# Editing a nanobody against a RelE/StbE family toxin

The target was an addiction module toxin of the RelE/StbE family, from Alphaproteobacteria.

Target sequence: MRLRYTRPAMIDLENVADYIGARSPQGARRVMQRIKTLIEQLQDQPSAGARTQDPPIRRLIALPYPYLIFYEITEAEIVIHAVRHGSRDPAAMPGQT

Starting nanobody, numbered sequentially rather than by an antibody scheme: EVQLVESGGGVVQPGRSLRLSCAASGFTIELTGMHWVRQAPGKGLEWIGNIGIFGIKEYNPSLKSLVTISRDDSTNTLYLQMNSLRAEDTAIYYCARLKAGNPDLGYWGKGTLVTVSS

This is the structural model for those sequences.
Amino acid sequence: MRLRYTRPAMIDLENVADYIGARSPQGARRVMQRIKTLIEQLQDQPSAGARTQDPPIRRLIALPYPYLIFYEITEAEIVIHAVRHGSRDPAAMPGQT
Amino acid sequence: EVQLVESGGGVVQPGRSLRLSCAASGFTIELTGMHWVRQAPGKGLEWIGNIGIFGIKEYNPSLKSLVTISRDDSTNTLYLQMNSLRAEDTAIYYCARLKAGNPDLGYWGKGTLVTVSS
């Protein structure tokens, strides 16, 4: 299946890389590589992420890092919608208001 | 110190192809948005496209059939491949590091001149 990143997802990814990179450049590379790898694995395993309360959105955790990847499976594509830090209650995502 | 140095410009005949390079130093291009922008004589800036985090590309719709953006992370170098060049492609070509959430906080190279002429 093809991957597509929405513009909000691209902004989220850059912000995550900047946030971590301000504290640890090597840490930013490790986290971003893990997120990339998991997203690419969705091409072979589209249903790896859990269903959310907002169909058709699914959620994948970038273990061992506390980042959540929100995506959708369409007929032709896996669409990455957001990447957020999971520091809060699982029902309340970072950056949701 | 952030530096962006464009090269590969010059005089080229219509219908030919040209590849421009942008050598980046002072930062790693892999984790940021890199852009190509051009300015034709007497015209405003025209955005050509970008390559962002994870190698994700976006192009100006009017140019996307004529150009390809790529990068080599091992040499920290950005490329612009231009095909089927026309006289209207005569411009100064700039590479830029622009932040996706705030494009006004960017670094620009000095540009390289491309002249398409018989």

All structures and effects on binding described here came from a prediction model, not from laboratory measurement.

## Trial 1: leucine 31 to glutamate, threonine 32 to lysine, phenylalanine 54 to glutamine

If I had to sum up the prediction for these edits, it would be far worse. The binder could no longer be placed reliably. Its Phe54, in CDR2, had lain against the target's Tyr5, Leu13, Met32, Ile35 and Lys36, and its Leu31 against Met32. Polar replacements probably suited that greasy patch poorly. The starting design remained the parent.

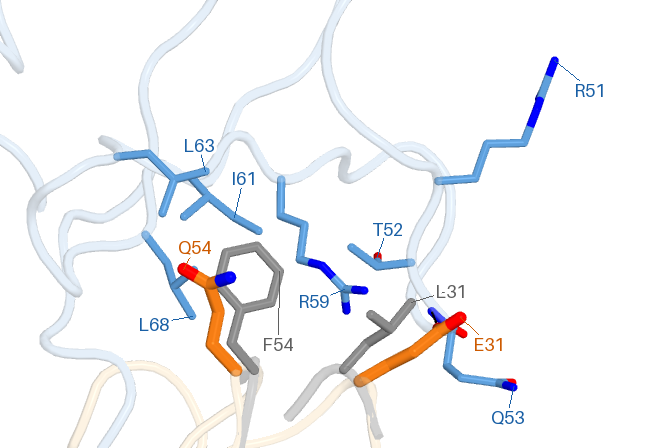
Phenylalanine 54 to glutamine and leucine 31 to glutamate, with old side chains gray, new ones orange and target residues, including Arg59, Ile61 and Leu63, blue. Dashes in these pictures mark polar contacts in a single prediction; the text goes by what most predictions agree on, which may be fewer bonds.

## Trial 2: isoleucine 56 to valine, lysine 99 to arginine

This pair's predicted effect on binding was essentially null, and it was not kept. Valine still rested on the target's Tyr5 and Met10, and arginine preserved the salt bridge to target Asp18. The binder's Ala100 picked up target Ile11, without evident benefit.

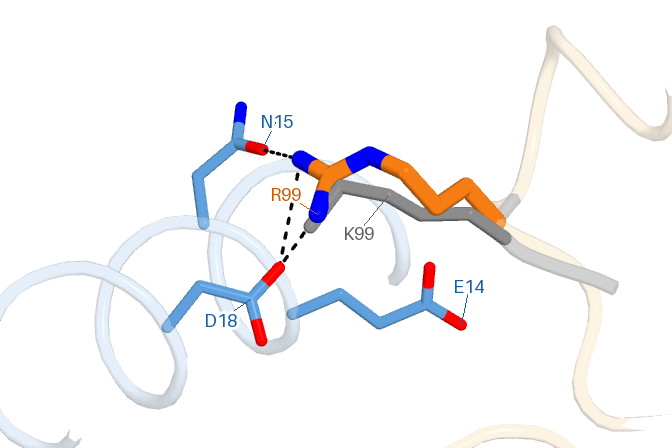
Lysine 99 to arginine, with target Glu14, Asn15 and Asp18.

## Trial 3: glutamate 30 to threonine, leucine 31 to aspartate, lysine 99 to aspartate

Under these edits, predicted affinity fell sharply, so the parent stayed. No dependable pose emerged. The binder gave up the charges that had paired Glu30 with target Arg29 and Lys99 with target Asp18, along with its hydrophobic Leu31. An aspartate facing Asp18 may have added repulsion.

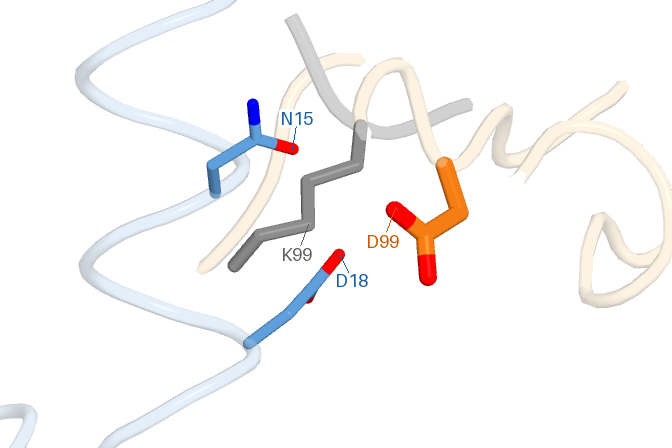
Lysine 99 to aspartate, with target Asn15 and Asp18.

## Trial 4: leucine 98 to histidine, lysine 99 to asparagine

The expected effect on affinity of these CDR3 edits was detrimental, and they were dropped. The pose became uncertain. Since Leu98 had only grazed target Glu14, I suspected the loss of Lys99's charge opposite target Asp18, a charge that the tolerated arginine had retained.

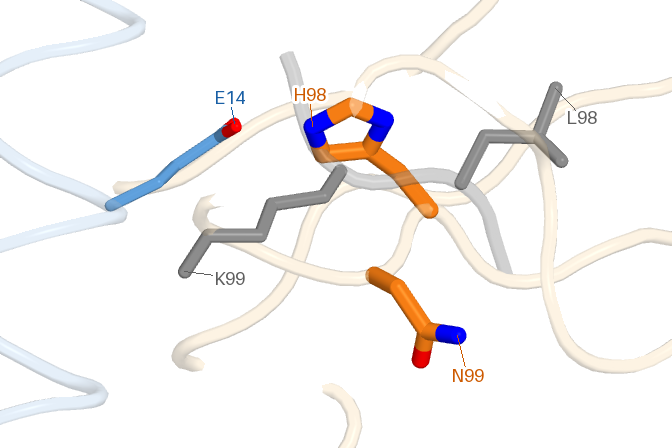
Lysine 99 to asparagine and leucine 98 to histidine, with target Glu14.

## Trial 5: isoleucine 56 to valine, alanine 100 to leucine

In a word, the prediction for this pair was better, and it became the parent. Leu100 kept alanine's backbone hydrogen bonds to target Arg7 and Glu14, while adding packing against Arg7, Ile11 and Glu14 along that helix. Val56 touched the same residues as isoleucine and had been part of a neutral pair in trial 2, so leucine's extra bulk was the likelier cause.

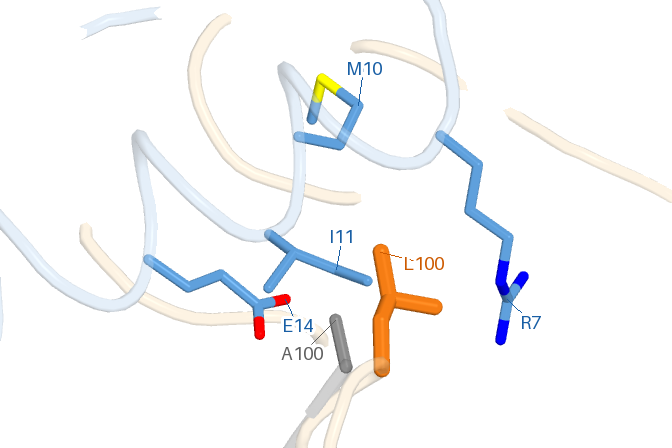
Alanine 100 to leucine, with target Arg7, Met10, Ile11 and Glu14.

## Trial 6: threonine 28 to proline, glycine 55 to aspartate, glycine 101 to serine

These edits came out as favorable for modelled binding, and all were carried forward. Pro28 traded threonine's hydrogen bond to target Arg29 for packing against it, and the binder's Glu30 regained its salt bridge to that arginine. Ser101 settled on target Ile11, which glycine had scarcely reached, while Asp55 made no lasting contact. Either CDR1 or CDR3 could have supplied the gain.

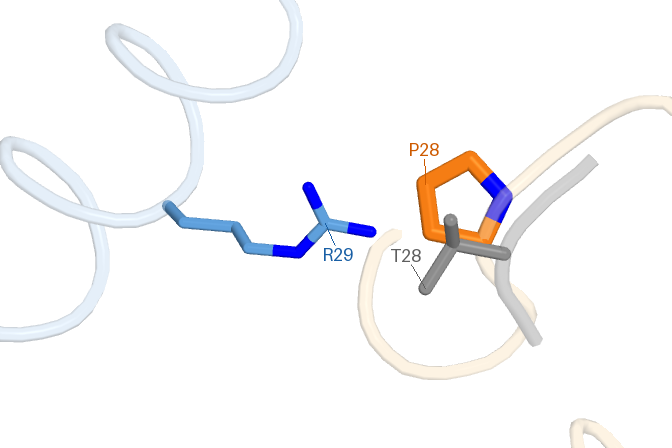
Threonine 28 to proline, with target Arg29.

## Trial 7: threonine 32 to glycine, serine 101 to aspartate, aspartate 104 to serine

With these edits, computed affinity went up, giving a new parent. The contacts did not explain why. The binder's Gly32 just brushed target Glu14, Asp101 leaned on target Ile11 as serine had, and position 104 had no stable contact before or after.

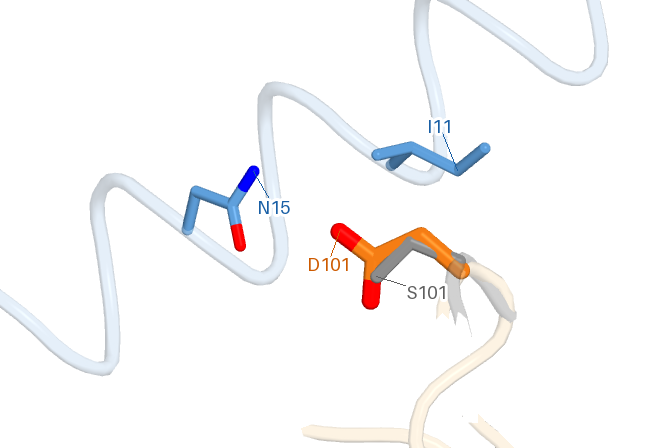
Serine 101 to aspartate, with target Ile11 and Asn15.

## Trial 8: isoleucine 53 to proline, lysine 57 to threonine, aspartate 101 to serine

The effect on predicted affinity was detrimental, and the parent stood. Pro53 kept isoleucine's contacts with target Leu13, Glu14 and Met32 and added Met10, position 57 stayed uninvolved, and Ser101 still met target Ile11. With no contact visibly lost, I could only guess that proline strained CDR2 or that reverting position 101 undid some earlier gain.

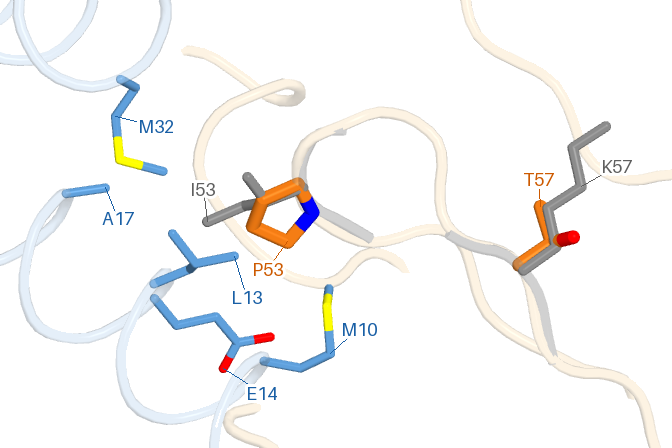
Isoleucine 53 to proline and lysine 57 to threonine, with target Met10, Leu13, Glu14 and Met32.

## Trial 9: leucine 31 to aspartate, glutamate 58 to tyrosine

Put briefly, this pair was predicted to be far worse, and it was discarded. Leu31 had covered target Ala28 and Met32, whereas aspartate found no steady partner. Tyr58 gained a hydrogen bond to the backbone of target Tyr5 and contact with Met10, but surrendered glutamate's salt bridge to Arg7. Those gains apparently could not repay the lost packing and charge pairing.

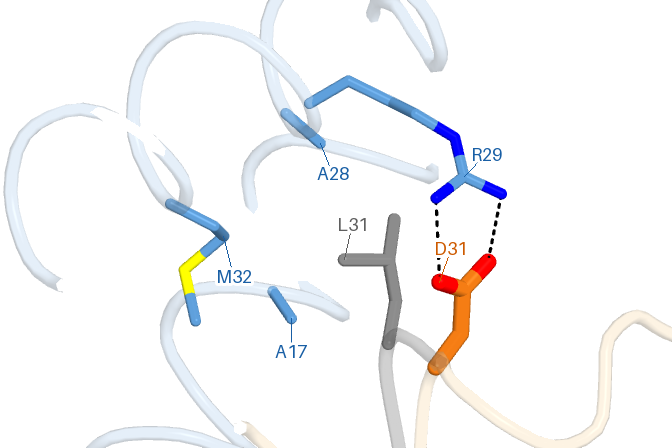
Leucine 31 to aspartate, with target Ala17, Ala28, Arg29 and Met32.

## Trial 10: isoleucine 53 to leucine, leucine 98 to tyrosine

These edits registered as about neutral for predicted binding and were not adopted. Leu53 held on to target Leu13, Glu14 and Met32 and also reached Ala17, while Tyr98 lost a marginal touch on Glu14. Position 53 seemed to accept another aliphatic side chain of the same size.

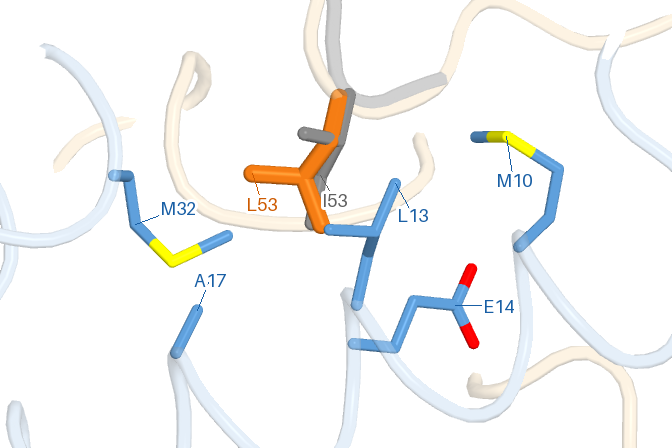
Isoleucine 53 to leucine, with target Leu13, Glu14, Ala17 and Met32.

## Trial 11: glycine 32 to threonine, valine 56 to aspartate, leucine 100 to isoleucine

Under this combination, modelled affinity dropped steeply, and the parent was retained. There was no trustworthy pose to inspect. Earlier designs had docked with Thr32, so I suspected the charge introduced where Val56 had met target Tyr5 and Met10. Isoleucine's branching near the backbone might also have spoiled position 100's fit against the target helix.

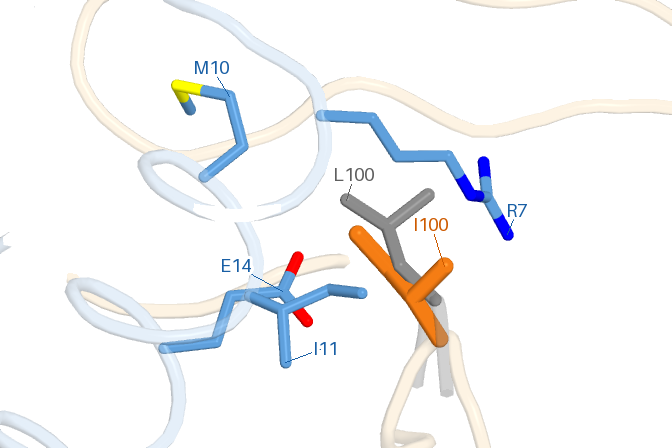
Leucine 100 to isoleucine, with target Arg7, Met10, Ile11 and Glu14.

## Trial 12: glycine 52 to phenylalanine, leucine 100 to aspartate

The expected effect on affinity was strongly detrimental, and neither edit was kept. Leu100 had nestled against target Met10, Ile11 and Glu14; aspartate instead put a negative charge near Glu14, probably repelling it. The binder's Asp101 also lost hold of Ile11. Phe52 made fuller contact than glycine, with target Met10 and Glu14, but the pair still failed.

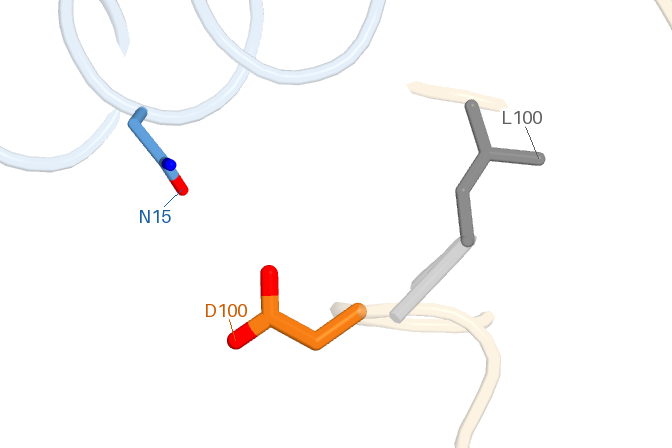
Leucine 100 to aspartate, with target Asn15.

## Trial 13: leucine 31 to phenylalanine, glycine 33 to threonine, phenylalanine 54 to asparagine

My short verdict on this prediction was far worse, leaving the parent unchanged. The model could not settle on a pose. Asparagine was probably too small and polar to replace Phe54 on the target's hydrophobic patch, although added bulk at binder positions 31 and 33 could also have interfered.

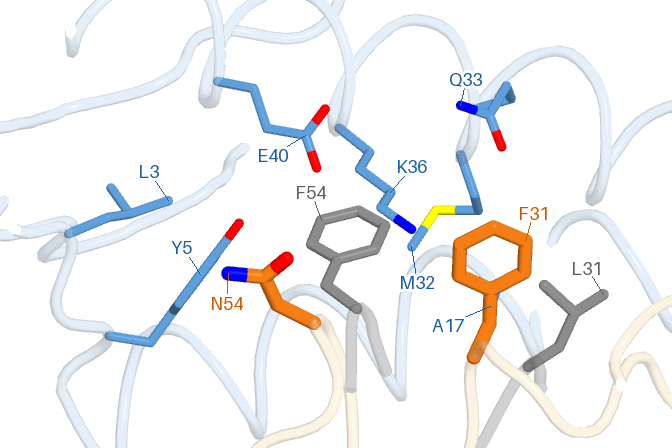
Leucine 31 to phenylalanine and phenylalanine 54 to asparagine, with target Tyr5, Ala17, Met32 and Lys36.

## Trial 14: phenylalanine 54 to tyrosine, leucine 98 to valine

This pair's computed effect on binding was unfavorable, so it was set aside. Tyr54 retained phenylalanine's packing and added hydrogen bonds to the backbone of target Met32 and Lys36, while Val98 lost a faint contact with target Glu14. The contacts offered no clear explanation, though burying a hydroxyl can cost more than its hydrogen bonds return.

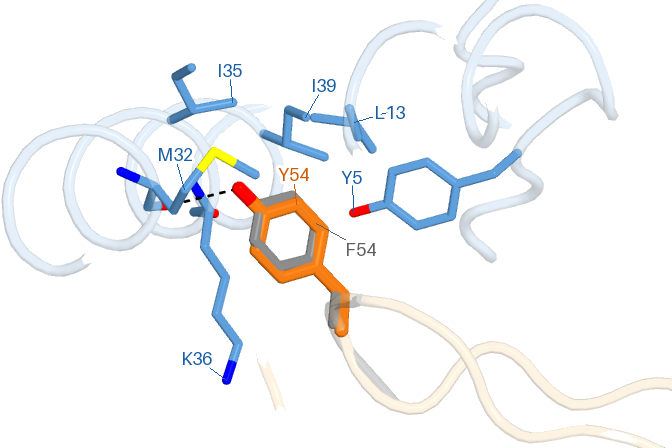
Phenylalanine 54 to tyrosine, with target Tyr5, Leu13, Met32 and Lys36.

## Trial 15: glycine 33 to tyrosine, lysine 99 to glutamine, leucine 100 to glycine

With these edits, predicted affinity plunged, and the parent stayed. The binder had no convincing placement. Glutamine could not reproduce Lys99's salt bridge to target Asp18, and glycine had no side chain to lay on target Met10, Ile11 and Glu14. CDR3 plausibly lost its grip, and Tyr33 may have crowded the interface.

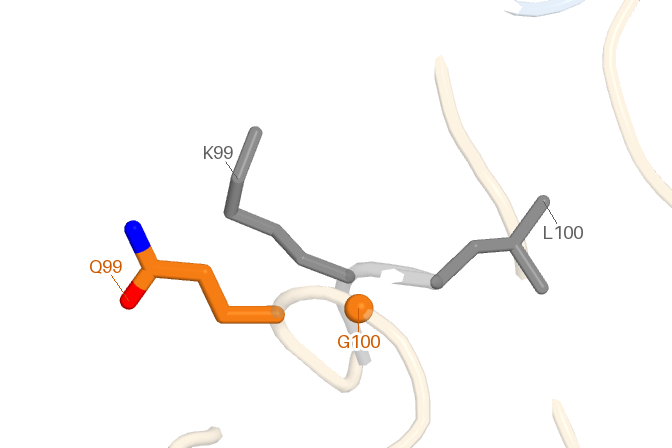
The binder's leucine 100 to glycine and lysine 99 to glutamine edits, in close-up.

## Trial 16: glycine 32 to glutamine, phenylalanine 54 to tryptophan, glutamate 58 to aspartate

The effect on modelled affinity was severely detrimental, and the edits were rejected. Trp54 kept phenylalanine's partners and extended to target Ile39, while Gln32 only skimmed target Asp18. Asp58 lost the salt bridge to target Arg7, presumably being too short. That loss, or an awkward fit of the larger residues, could have been responsible.

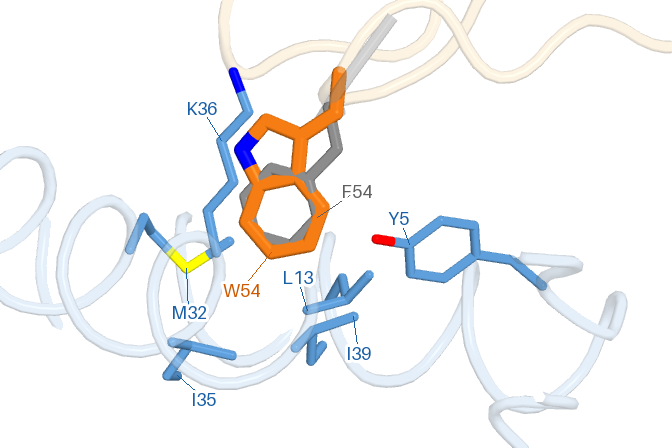
Phenylalanine 54 to tryptophan, with target Tyr5, Leu13, Met32 and Ile39.

## Trial 17: leucine 31 to valine, phenylalanine 54 to methionine

One word covered the prediction for this pair: worse. Val31 still touched target Met32 but exchanged Ala28 for Ala17, and Met54 missed target Ile35. The binder's Glu58 lost its salt bridge to Arg7, although its Pro28, Glu30 and Ile53 gained packing on target Pro25, Arg29 and Met10, respectively. Shape seemed to matter as well as hydrophobicity, and the parent was kept.

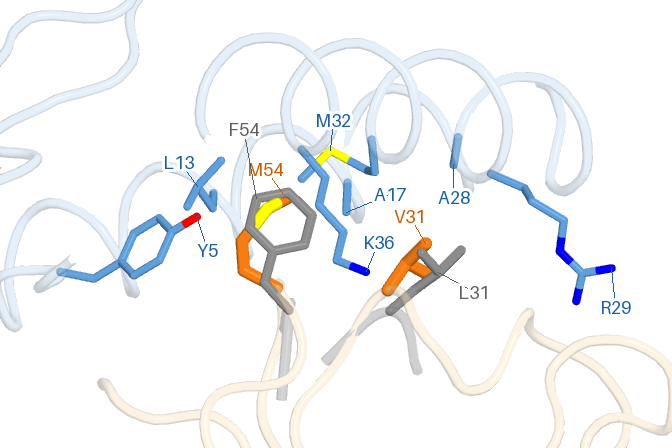
Phenylalanine 54 to methionine and leucine 31 to valine, with target Tyr5, Ala17, Ala28 and Met32.

## Trial 18: leucine 31 to glycine, glycine 33 to leucine, isoleucine 53 to valine

These edits came out as highly unfavorable for predicted binding and were not carried forward. Gly31 abandoned target Ala28 and Met32, and Val53 lay on target Met10 and Leu13, no longer on Glu14 or Met32. Uncovering Met32 probably outweighed the backbone hydrogen bond that the binder's Leu33 made to Glu14.

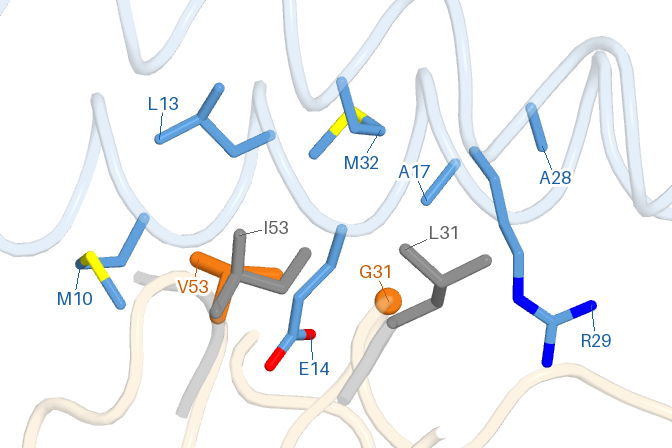
Isoleucine 53 to valine and leucine 31 to glycine, with target Met10, Leu13, Ala28 and Met32.

## The final design and what the target wanted

The best design was the one from trial 7, predicted to be far better than the start and modelled with a confident interface. It carried Pro28, Gly32, Asp55, Val56, Leu100, Asp101 and Ser104.

Final sequence: EVQLVESGGGVVQPGRSLRLSCAASGFPIELGGMHWVRQAPGKGLEWIGNIGIFDVKEYNPSLKSLVTISRDDSTNTLYLQMNSLRAEDTAIYYCARLKLDNPSLGYWGKGTLVTVSS

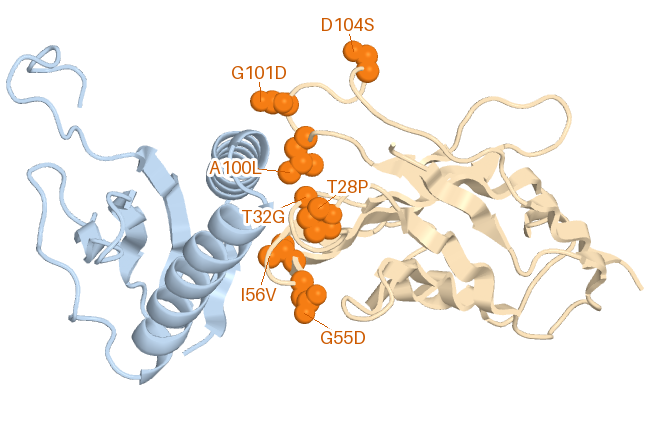
The final complex, with the target pale blue, the binder pale orange and side chains that differ from the start as orange spheres.

The predictions favored a closely fitted hydrophobic center, although edits always came in groups, so each preference was an inference. The binder did best with Phe54 on the target patch of Tyr5, Leu13, Met32, Ile35 and Lys36, with Leu31 over target Ala28 and Met32, and with Leu100 along target Met10, Ile11 and Glu14. Isoleucine or leucine served at binder position 53, and valine or isoleucine at 56.

Around that center, they favored complementary charges: binder Glu30 for target Arg29, binder Glu58 for target Arg7, and lysine or arginine at binder position 99 for target Asp18. They argued against acidic residues at binder positions 31, 56 and 100, against shrinking Leu31, and against losing the salt bridges at 58 or 99. Every design that replaced Phe54, even with another aromatic residue, was predicted to bind less well.